# Side-chain choices in a minibinder for an HD/PDEase domain protein

The target is a bacterial HD/PDEase domain-containing protein.

Target sequence: MTKSLNIEFEKAVRLIADFFPVSDENTRKPVLFHDIRVGVYLYENNYSREIVLAGVLHDILEFSSAGEEMIREEFGDAVLNIVFACTKDDTIEDSEEKANDMSNRCVECGQDALIVKTADTLDSFKYYTATESKEQLENHCLRYAKAIMNYKPESFDDKIFDELKKWLQNINPEN

Starting minibinder, 65 residues: LSFDLGRPGESRLAALARVFNEALEYLEEDEVIAFVQELAALPFRPKSADEVFDVFERIKRRSAR

Backbone model:
């Protein structure tokens, strides 16, 4: 039975609302609203079902041990594979190596996964620019943007990668 | 419908998250999308539980037709 994207989007939002931690004064970026903005951005830019749903869900495996089976049952393997690719490997201690590992896994998964990771990175650029969080812009955002652009094959040519390049150039204009 | 927008000892961000979750209990499918689209359009994030509730009420009024 084919479900409308709107029904599935609602399900994804309710799922992250159940599992994501409550923000406090120590929170650098509230994860719930970050994932909502990523999902909404992808939805409003007419990306595929799998991209949009993975955008909403891309952090859920960090906060739920049962998240893998729930995603598979409710949204399918294609969505789950993208979410896996976008989930950092915390066994990797070096931050640059961790970002490179994730970018490589996204590329191996396909353009759709790298699109989701790019939307995630774009939201971080926007959020940390608006909150004037220079350390996060220069370290977190720059690290992931460079990893994405270094690993991205030329055949991955979605317009979102041009948008990321603009943000990267604004923070580090000599690149 | 009236939500408790603040509790003794509750941080501003905790109240915001609680009110968001409570709003989801009363929204229909098409209302949830409109709700999160309006929250995503805010400059950074909702600044308070009041702002989340105000969006919720506007969605409910709009949908009451």
């Amino acid at each position: 039975m084919t479900k409308s994207l709107n029904i599935e989007f609602e399900k994804a939002v309710r799922l992250i609302a159940d599992f994501f931690p409550v923000s406090d004064e120590n929170t650098r970026k509230p994860v719930l609203f970050h994932d909502i903005r990523v999902g909404v951005y992808l939805y409003e830019n007419n990306y595929s079902r799998e991209i949009v749903l993975a955008g909403v869900l891309h952090d859920i495996l960090e906060f739920s041990s049962a998240g893998e089976e729930m995603i598979r049952e409710e949204f399918g393997d294609a969505v789950l594979n993208i979410v896996f690719a976008c989930t950092k490997d915390d066994t990797i201690e070096d931050s640059e190596e961790k970002a490179n590992d994730m970018s490589n896994r996204c590329v191996e998964c396909g353009q759709d996964a790298l699109i989701v990771k790019t939307a995630d990175t774009l939201d971080s650029f926007k959020y940390y620019t608006a909150t004037e969080s220079k350390e996060q812009l220069e370290n977190h955002c720059l690290r992931y943007a460079k990893a994405i652009m270094n690993y991205k094959p030329e055949s991955f040519d979605d317009k979102i990668f041009d948008e990321l390049k603009k943000w990267l150039q604004n923070i580090n204009p000599e690149n | 419908l009236s939500f408790d927008l603040g509790r003794p000892g509750e941080s501003r961000l905790a109240a915001l998250a609680r009110v968001f979750n409570e709003a989801l209990e009363y929204l229909e499918e098409d209302e949830v999308i409109a709700f999160v689209q309006e929250l995503a359009a805010l400059p950074f994030r909702p600044k308070s539980a009041d702002e989340v509730f105000d969006v919720f009420e506007r969605i409910k009024r709009r949908s009451a037709r």

The site is largely helical. Target F9, V13, L32, F33, I36 and V40 supply a nonpolar surface, accompanied by charged E10, R14, R37 and E44. A target loop carrying V22 to E25 and a helical stretch from K126 to T131 extend the site. The binder meets this surface with helix 1, helix 2 and the loops that follow them.

All structures and outcomes here are computed, with no experimental measurements behind them. Each mutant is compared with the working design, the best sequence up to that point.

## 1. F20Q

With F20Q in helix 1, the binder is predicted to bind far worse. The phenylalanine lies against target V13, L32, F33 and I36. The mutant has no reliable pose, but a polar amide would probably give up water here without finding hydrogen-bond partners.

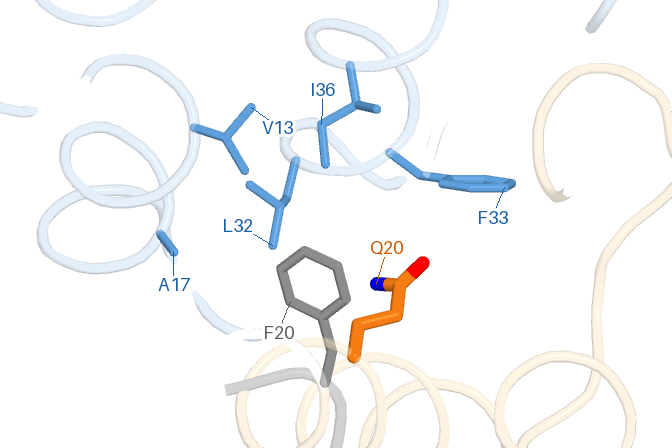
F20Q, with the old side chain in gray, the new one in orange, and target V13, A17, L32, F33 and I36 in blue. In every panel, a dashed line is a polar contact in that particular model; only those that persist from model to model count as bonds in the text.

## 2. F20L

F20L, at the same position, ranks lower, and again the binder cannot be placed with confidence. The penalty is smaller than for glutamine, suggesting that leucine suits the nonpolar patch chemically but fills it less well than an aromatic ring.

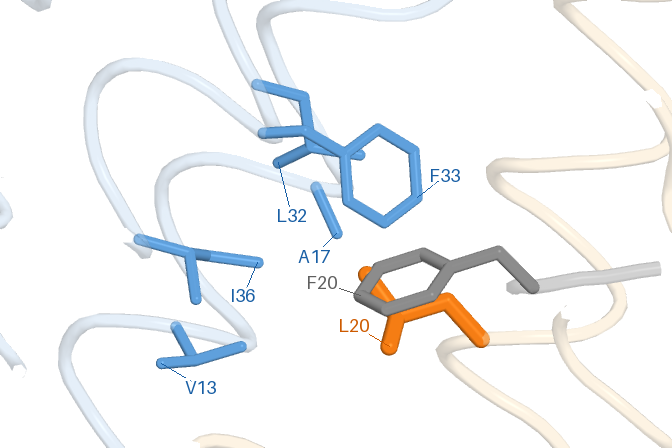
F20L with target V13, A17, L32, F33 and I36.

## 3. L27V

The L27V mutant, altered in the loop between helices 1 and 2, is less likely to bind, by the model. The backbone of L27 hydrogen-bonds to target R14. Valine branches close to the backbone and may disfavor the shape of this turn, although the mutant's pose is too uncertain to tell.

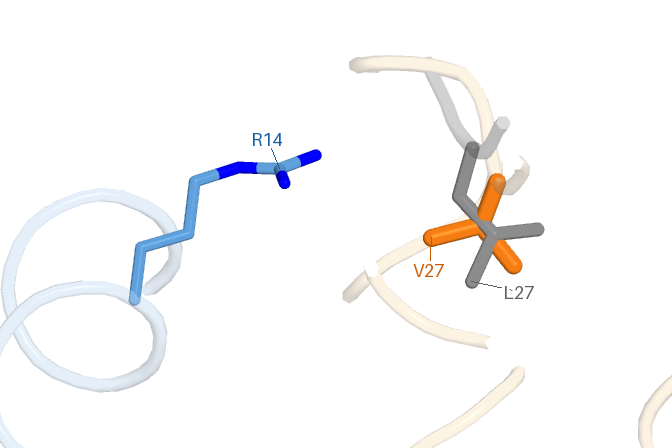
L27V beside target R14.

## 4. P46L

P46L, in the loop after helix 2, ranks higher and enters the working design. Proline touches target F33, whereas leucine meets target P30. Nearby, binder F44 loses its backbone hydrogen bond to target R37 but gains packing against target R37 and K126. Removing proline's backbone constraint may let the loop settle more favorably.

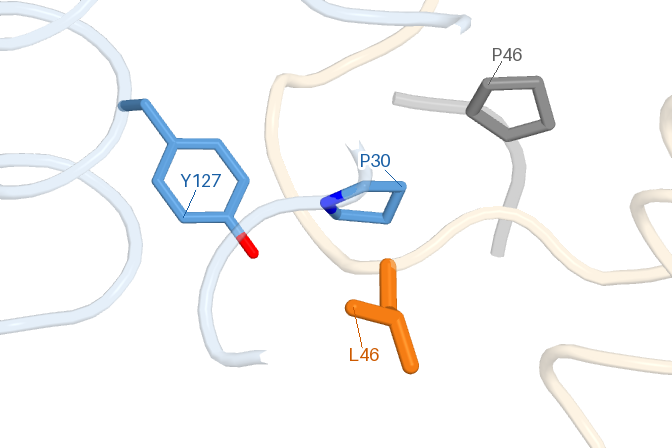
P46L with target P30 and Y127, the old binder superposed on the new pose.

## 5. Q37Y

Predicted binding is much worse with Q37Y in helix 2. The glutamine hydrogen-bonds to target E44, and the mutant has no dependable placement. Tyrosine can also donate a hydrogen bond, but its long, rigid side chain probably cannot put the donor in the same spot.

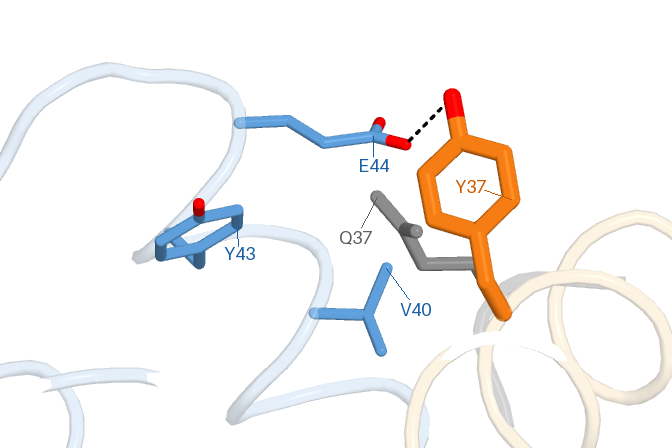
Q37Y with target V40, Y43 and E44.

## 6. I33L

The helix 2 mutation I33L is predicted to bind better and is carried forward with P46L. Leucine keeps the contacts with target N6 and F9 and also reaches target Y43. Binder V36 shifts its packing from target V40 to F9, while binder Q37 picks up target V40. Since leucine and isoleucine are isomers, the gain plausibly comes from shape, perhaps helped by leucine's greater preference for helices.

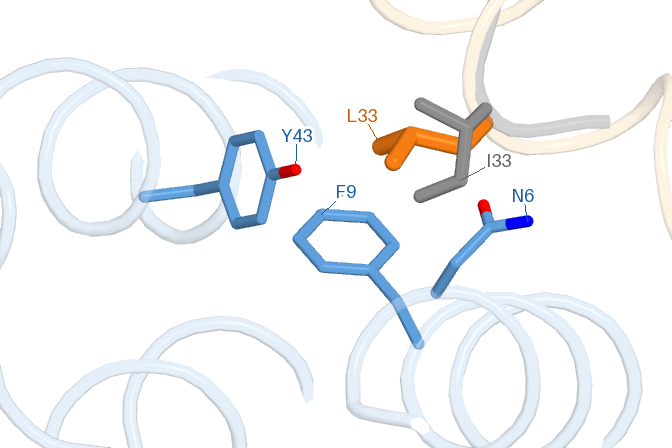
I33L with target N6, F9 and Y43.

## 7. A14F

A14F, in helix 1, ranks far lower. Alanine only grazes target V22 and S23, while phenylalanine rests against V22. The added contact does not explain the loss, though a bulky ring may be hard to accommodate beside this target loop.

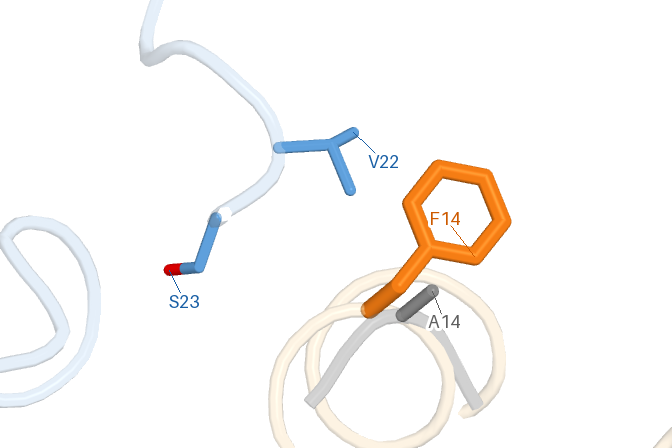
A14F beside target V22 and S23.

## 8. Q37N

By the model, Q37N makes binding much less likely. Glutamine lies against target V40 while hydrogen-bonding to target E44. The mutant's pose is unresolved, but asparagine offers the same amide on a chain one carbon shorter. Together with Q37Y, this suggests that reach and geometry both matter.

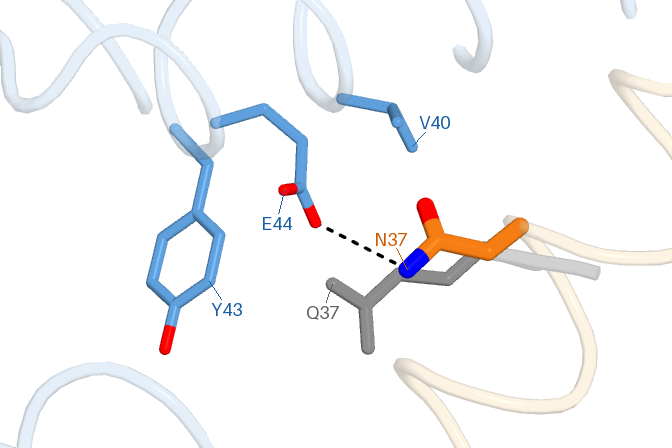
Q37N with target V40, Y43 and E44.

## 9. L27Y

The loop mutant L27Y is predicted to bind far worse. No convincing complex emerges, and leucine's hydrogen bond to target R14 does not directly explain why, since it uses the backbone. Tyrosine, like valine, may disturb the local structure that presents this bond.

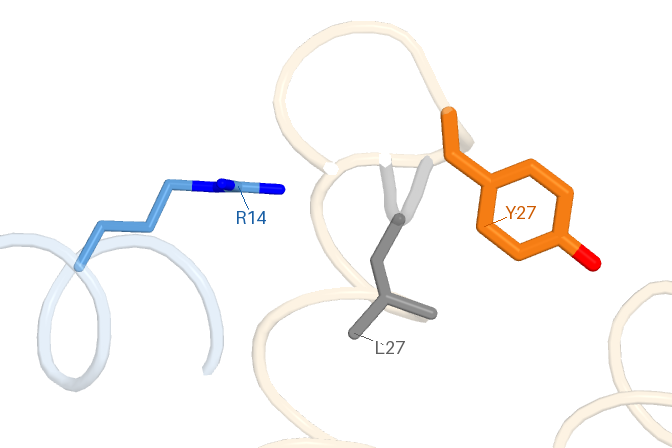
L27Y near target R14, with the mutant superposed on the earlier design's pose.

## 10. F20M

F20M ranks below the working design. Methionine retains target L32 and F33 but loses I36, and a new contact between binder V52 and target F33 does not compensate. As with leucine, nonpolar character seems only a partial substitute for the broad phenylalanine ring.

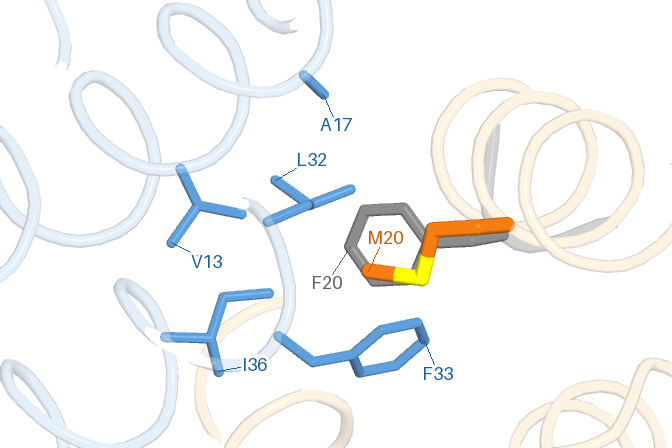
F20M with target V13, A17, L32, F33 and I36.

## 11. E28Q

E28Q, in the loop between helices 1 and 2, leaves the ranking essentially unchanged. Both side chains merely brush target R14, so the negative charge appears to contribute little. The working design keeps E28.

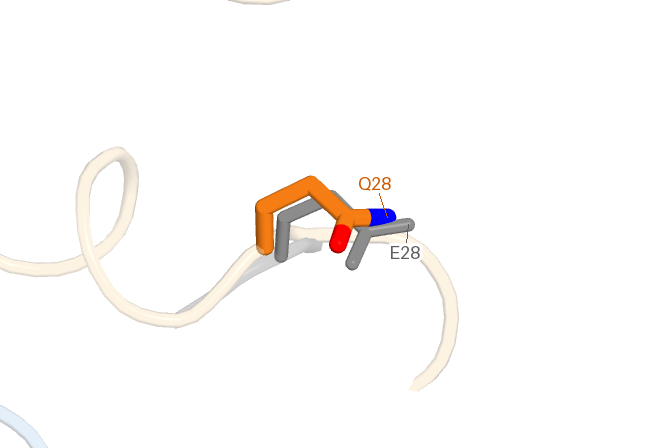
E28Q, with no target residue near enough to draw.

## 12. F44P

With F44P in the loop after helix 2, the binder is predicted to bind far better, and the mutation joins I33L and P46L. Phenylalanine contacts target R37, K126 and Y127. Proline sits against target R37, Y127 and A130 and restores the backbone hydrogen bond to R37.

Elsewhere, binder V36 regains target V40, binder R45 meets target T131, and binder L46 reaches target F33. Binder K47 also no longer lies near the like charge of target R37. Proline's restricted backbone may hold the loop in a shape that suits all these interactions, outweighing the loss of a larger side chain.

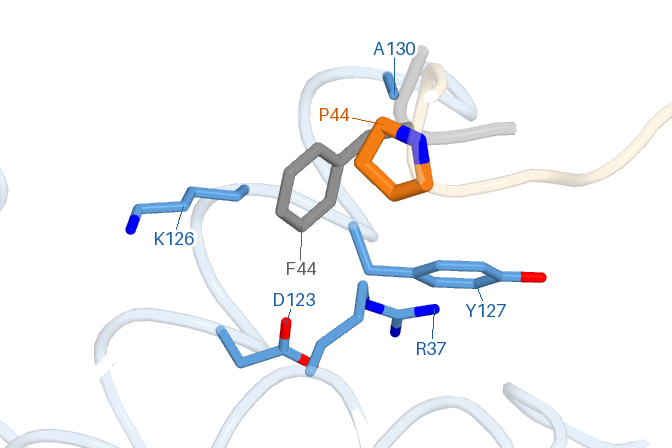
F44P with target R37, D123, K126, Y127 and A130.

## 13. L46P

L46P, which restores the starting residue, ranks much lower. Position 46 exchanges target F33 for Y127, and binder K47 again approaches the positive charge of target R37. Helix 1 is affected too: binder L13 loses target P30, and binder F20 and L24 lose target V13. Rigidity thus appears useful at position 44, whereas at 46 it may shift the seating of the whole binder.

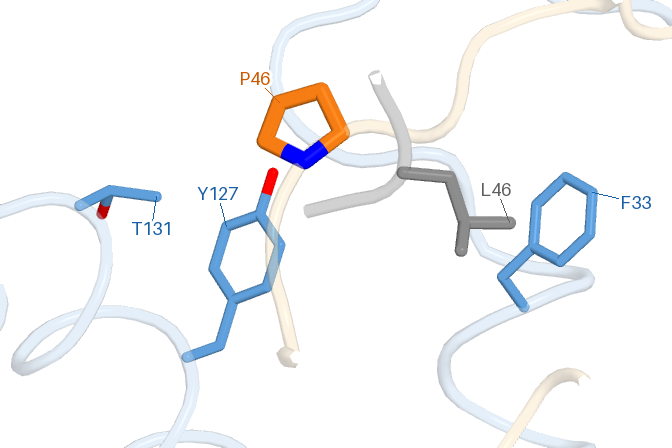
L46P with target F33, Y127 and T131.

## 14. A17Q

The helix 1 mutant A17Q is about as likely to bind as the working design, by the model. Alanine scarcely reaches target V22. Glutamine contacts target V22 and L32 and hydrogen-bonds to the backbone of target F20 and P21. However, binder L24 loses target V13 and binder V36 loses target F9. Gains and losses may cancel, and A17 stays.

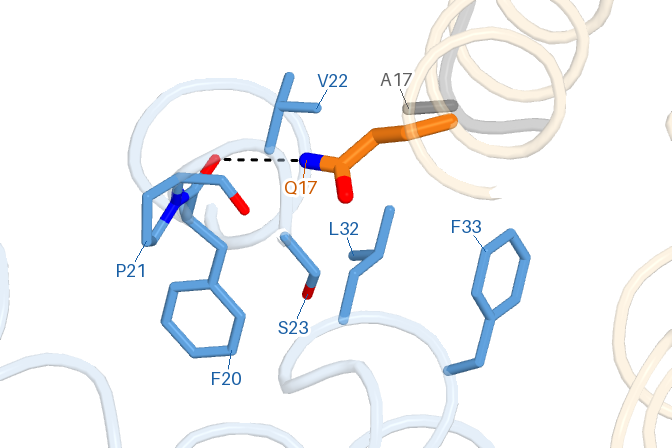
A17Q with target F20, P21, V22, S23, L32 and F33.

## 15. D30G

Predicted binding holds roughly steady with D30G, in the loop before helix 2. Aspartate makes only glancing contact with target N6 and I7. In the mutant, the backbones of binder G30, V32 and L33 hydrogen-bond to target E10, and L33 also packs against it. Binder E29 loses both its packing and its like-charge encounter with target E10, while binder L24 loses target V13. Lost packing and glycine's flexibility may offset the new bonds. The mutation is not retained.

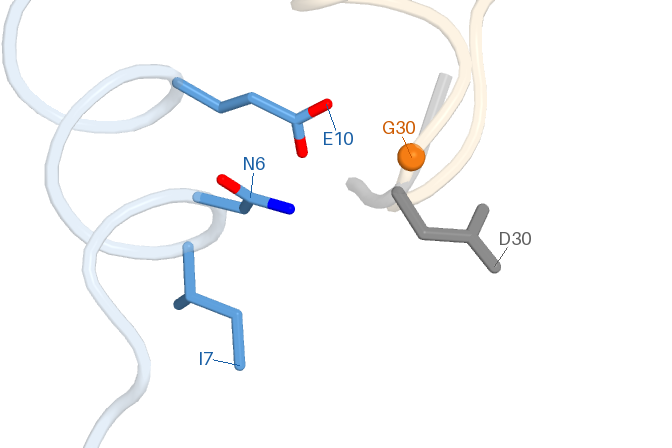
D30G with target N6, I7 and E10.

## 16. P44Q

P44Q makes the binder far less likely to bind, by the model. Proline's packing against target R37, Y127 and A130 disappears, along with the backbone bond to R37, and glutamine forms no lasting contact in exchange. Binder L13 also loses target P30. This fits the idea that proline organizes the loop.

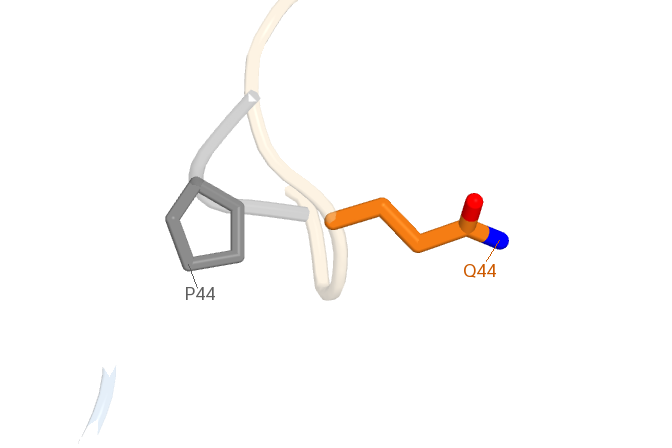
P44Q, with the old binder superposed on the new pose and no target residue near enough to draw.

## 17. L24Q

The ranking falls sharply with L24Q in helix 1. Leucine rests on target V13, and its backbone hydrogen-bonds to target R14. The mutant's placement is uncertain, but an amide is probably a poor partner for the nonpolar valine.

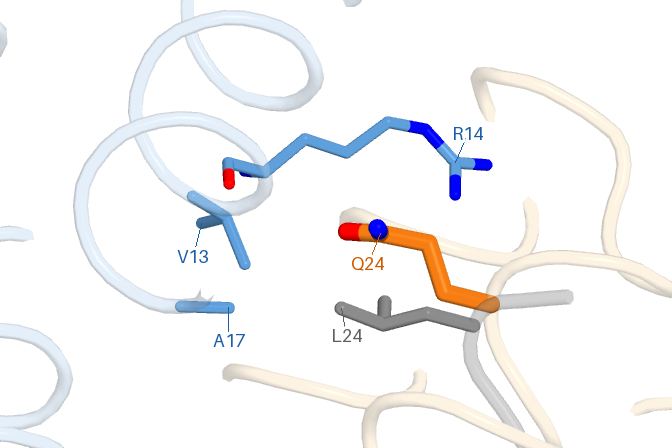
L24Q with target V13, R14 and A17, the mutant superposed on the earlier design's pose.

## 18. A14W

A14W is predicted to bind much worse. Alanine only skims target V22, and the tryptophan mutant yields no trustworthy pose. Both aromatic replacements carry large penalties, suggesting that this position has little room despite its sparse contacts.

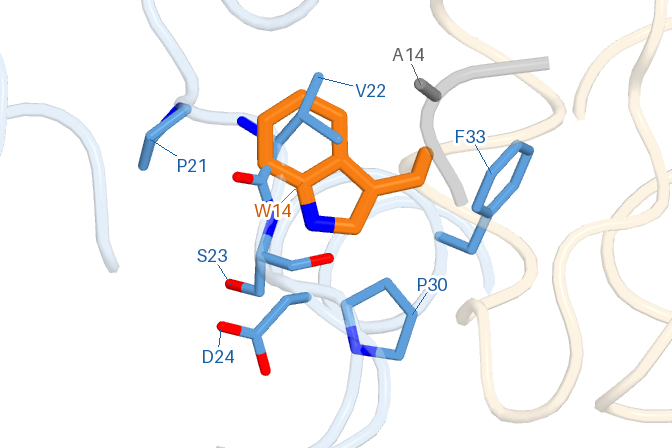
A14W with target P21, V22, S23, D24, P30 and F33, the mutant superposed on the earlier design's pose.

## 19. L24W

L24W ranks far below the working design. The model cannot settle on a complex, so the fate of the contacts with target V13 and R14 is unknown. Tryptophan is largely nonpolar but much bigger than leucine. Taken with L24Q, the result suggests a need for both nonpolar character and moderate size.

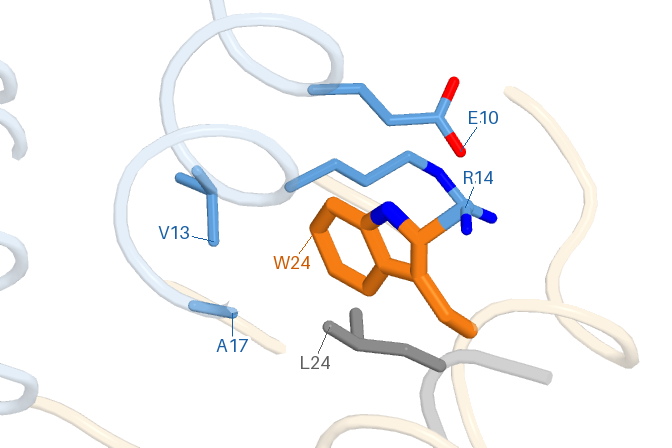
L24W with target E10, V13, R14 and A17.

## The resulting design and what the target favors

The best design carries I33L, F44P and P46L. It ranks far higher than the start, and its interface is predicted with confidence.

Final sequence: LSFDLGRPGESRLAALARVFNEALEYLEEDEVLAFVQELAALPPRLKSADEVFDVFERIKRRSAR

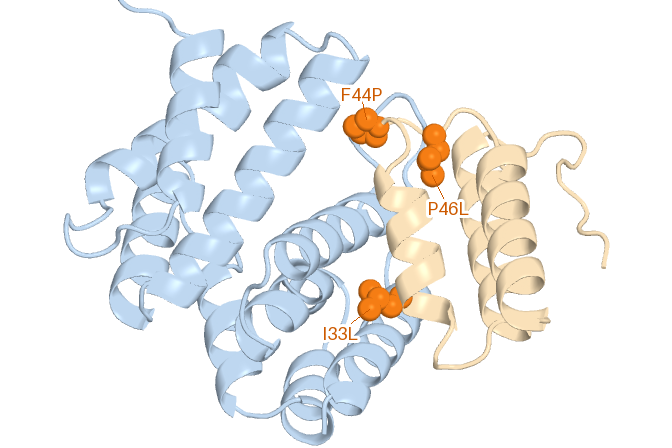
The final complex, with the target in pale blue, the binder in pale orange, and the side chains changed by I33L, F44P and P46L as orange spheres.

The predictions favor closely fitted nonpolar side chains on both helices. In helix 1, phenylalanine at binder position 20 covers target V13, L32, F33 and I36, and leucine at 24 rests on target V13. In helix 2, leucine at 33 reaches target F9 and Y43, while glutamine at 37 supplies a polar group of suitable length for target E44. Binder L13, L16, V32, V36 and A40 add packing, though no mutant tests them.

In the loops, the predictions favor leucine at 27 and proline at 44, whose backbones hydrogen-bond to target R14 and R37 respectively, and leucine at 46 against target F33.

They disfavor glutamine at binder positions 20, 24 and 44, bulky aromatics at 14, 24, 27 and 37, and proline at 46. Leucine or methionine at 20, valine at 27 and asparagine at 37 also rank lower, so even conservative replacements at these positions are best avoided.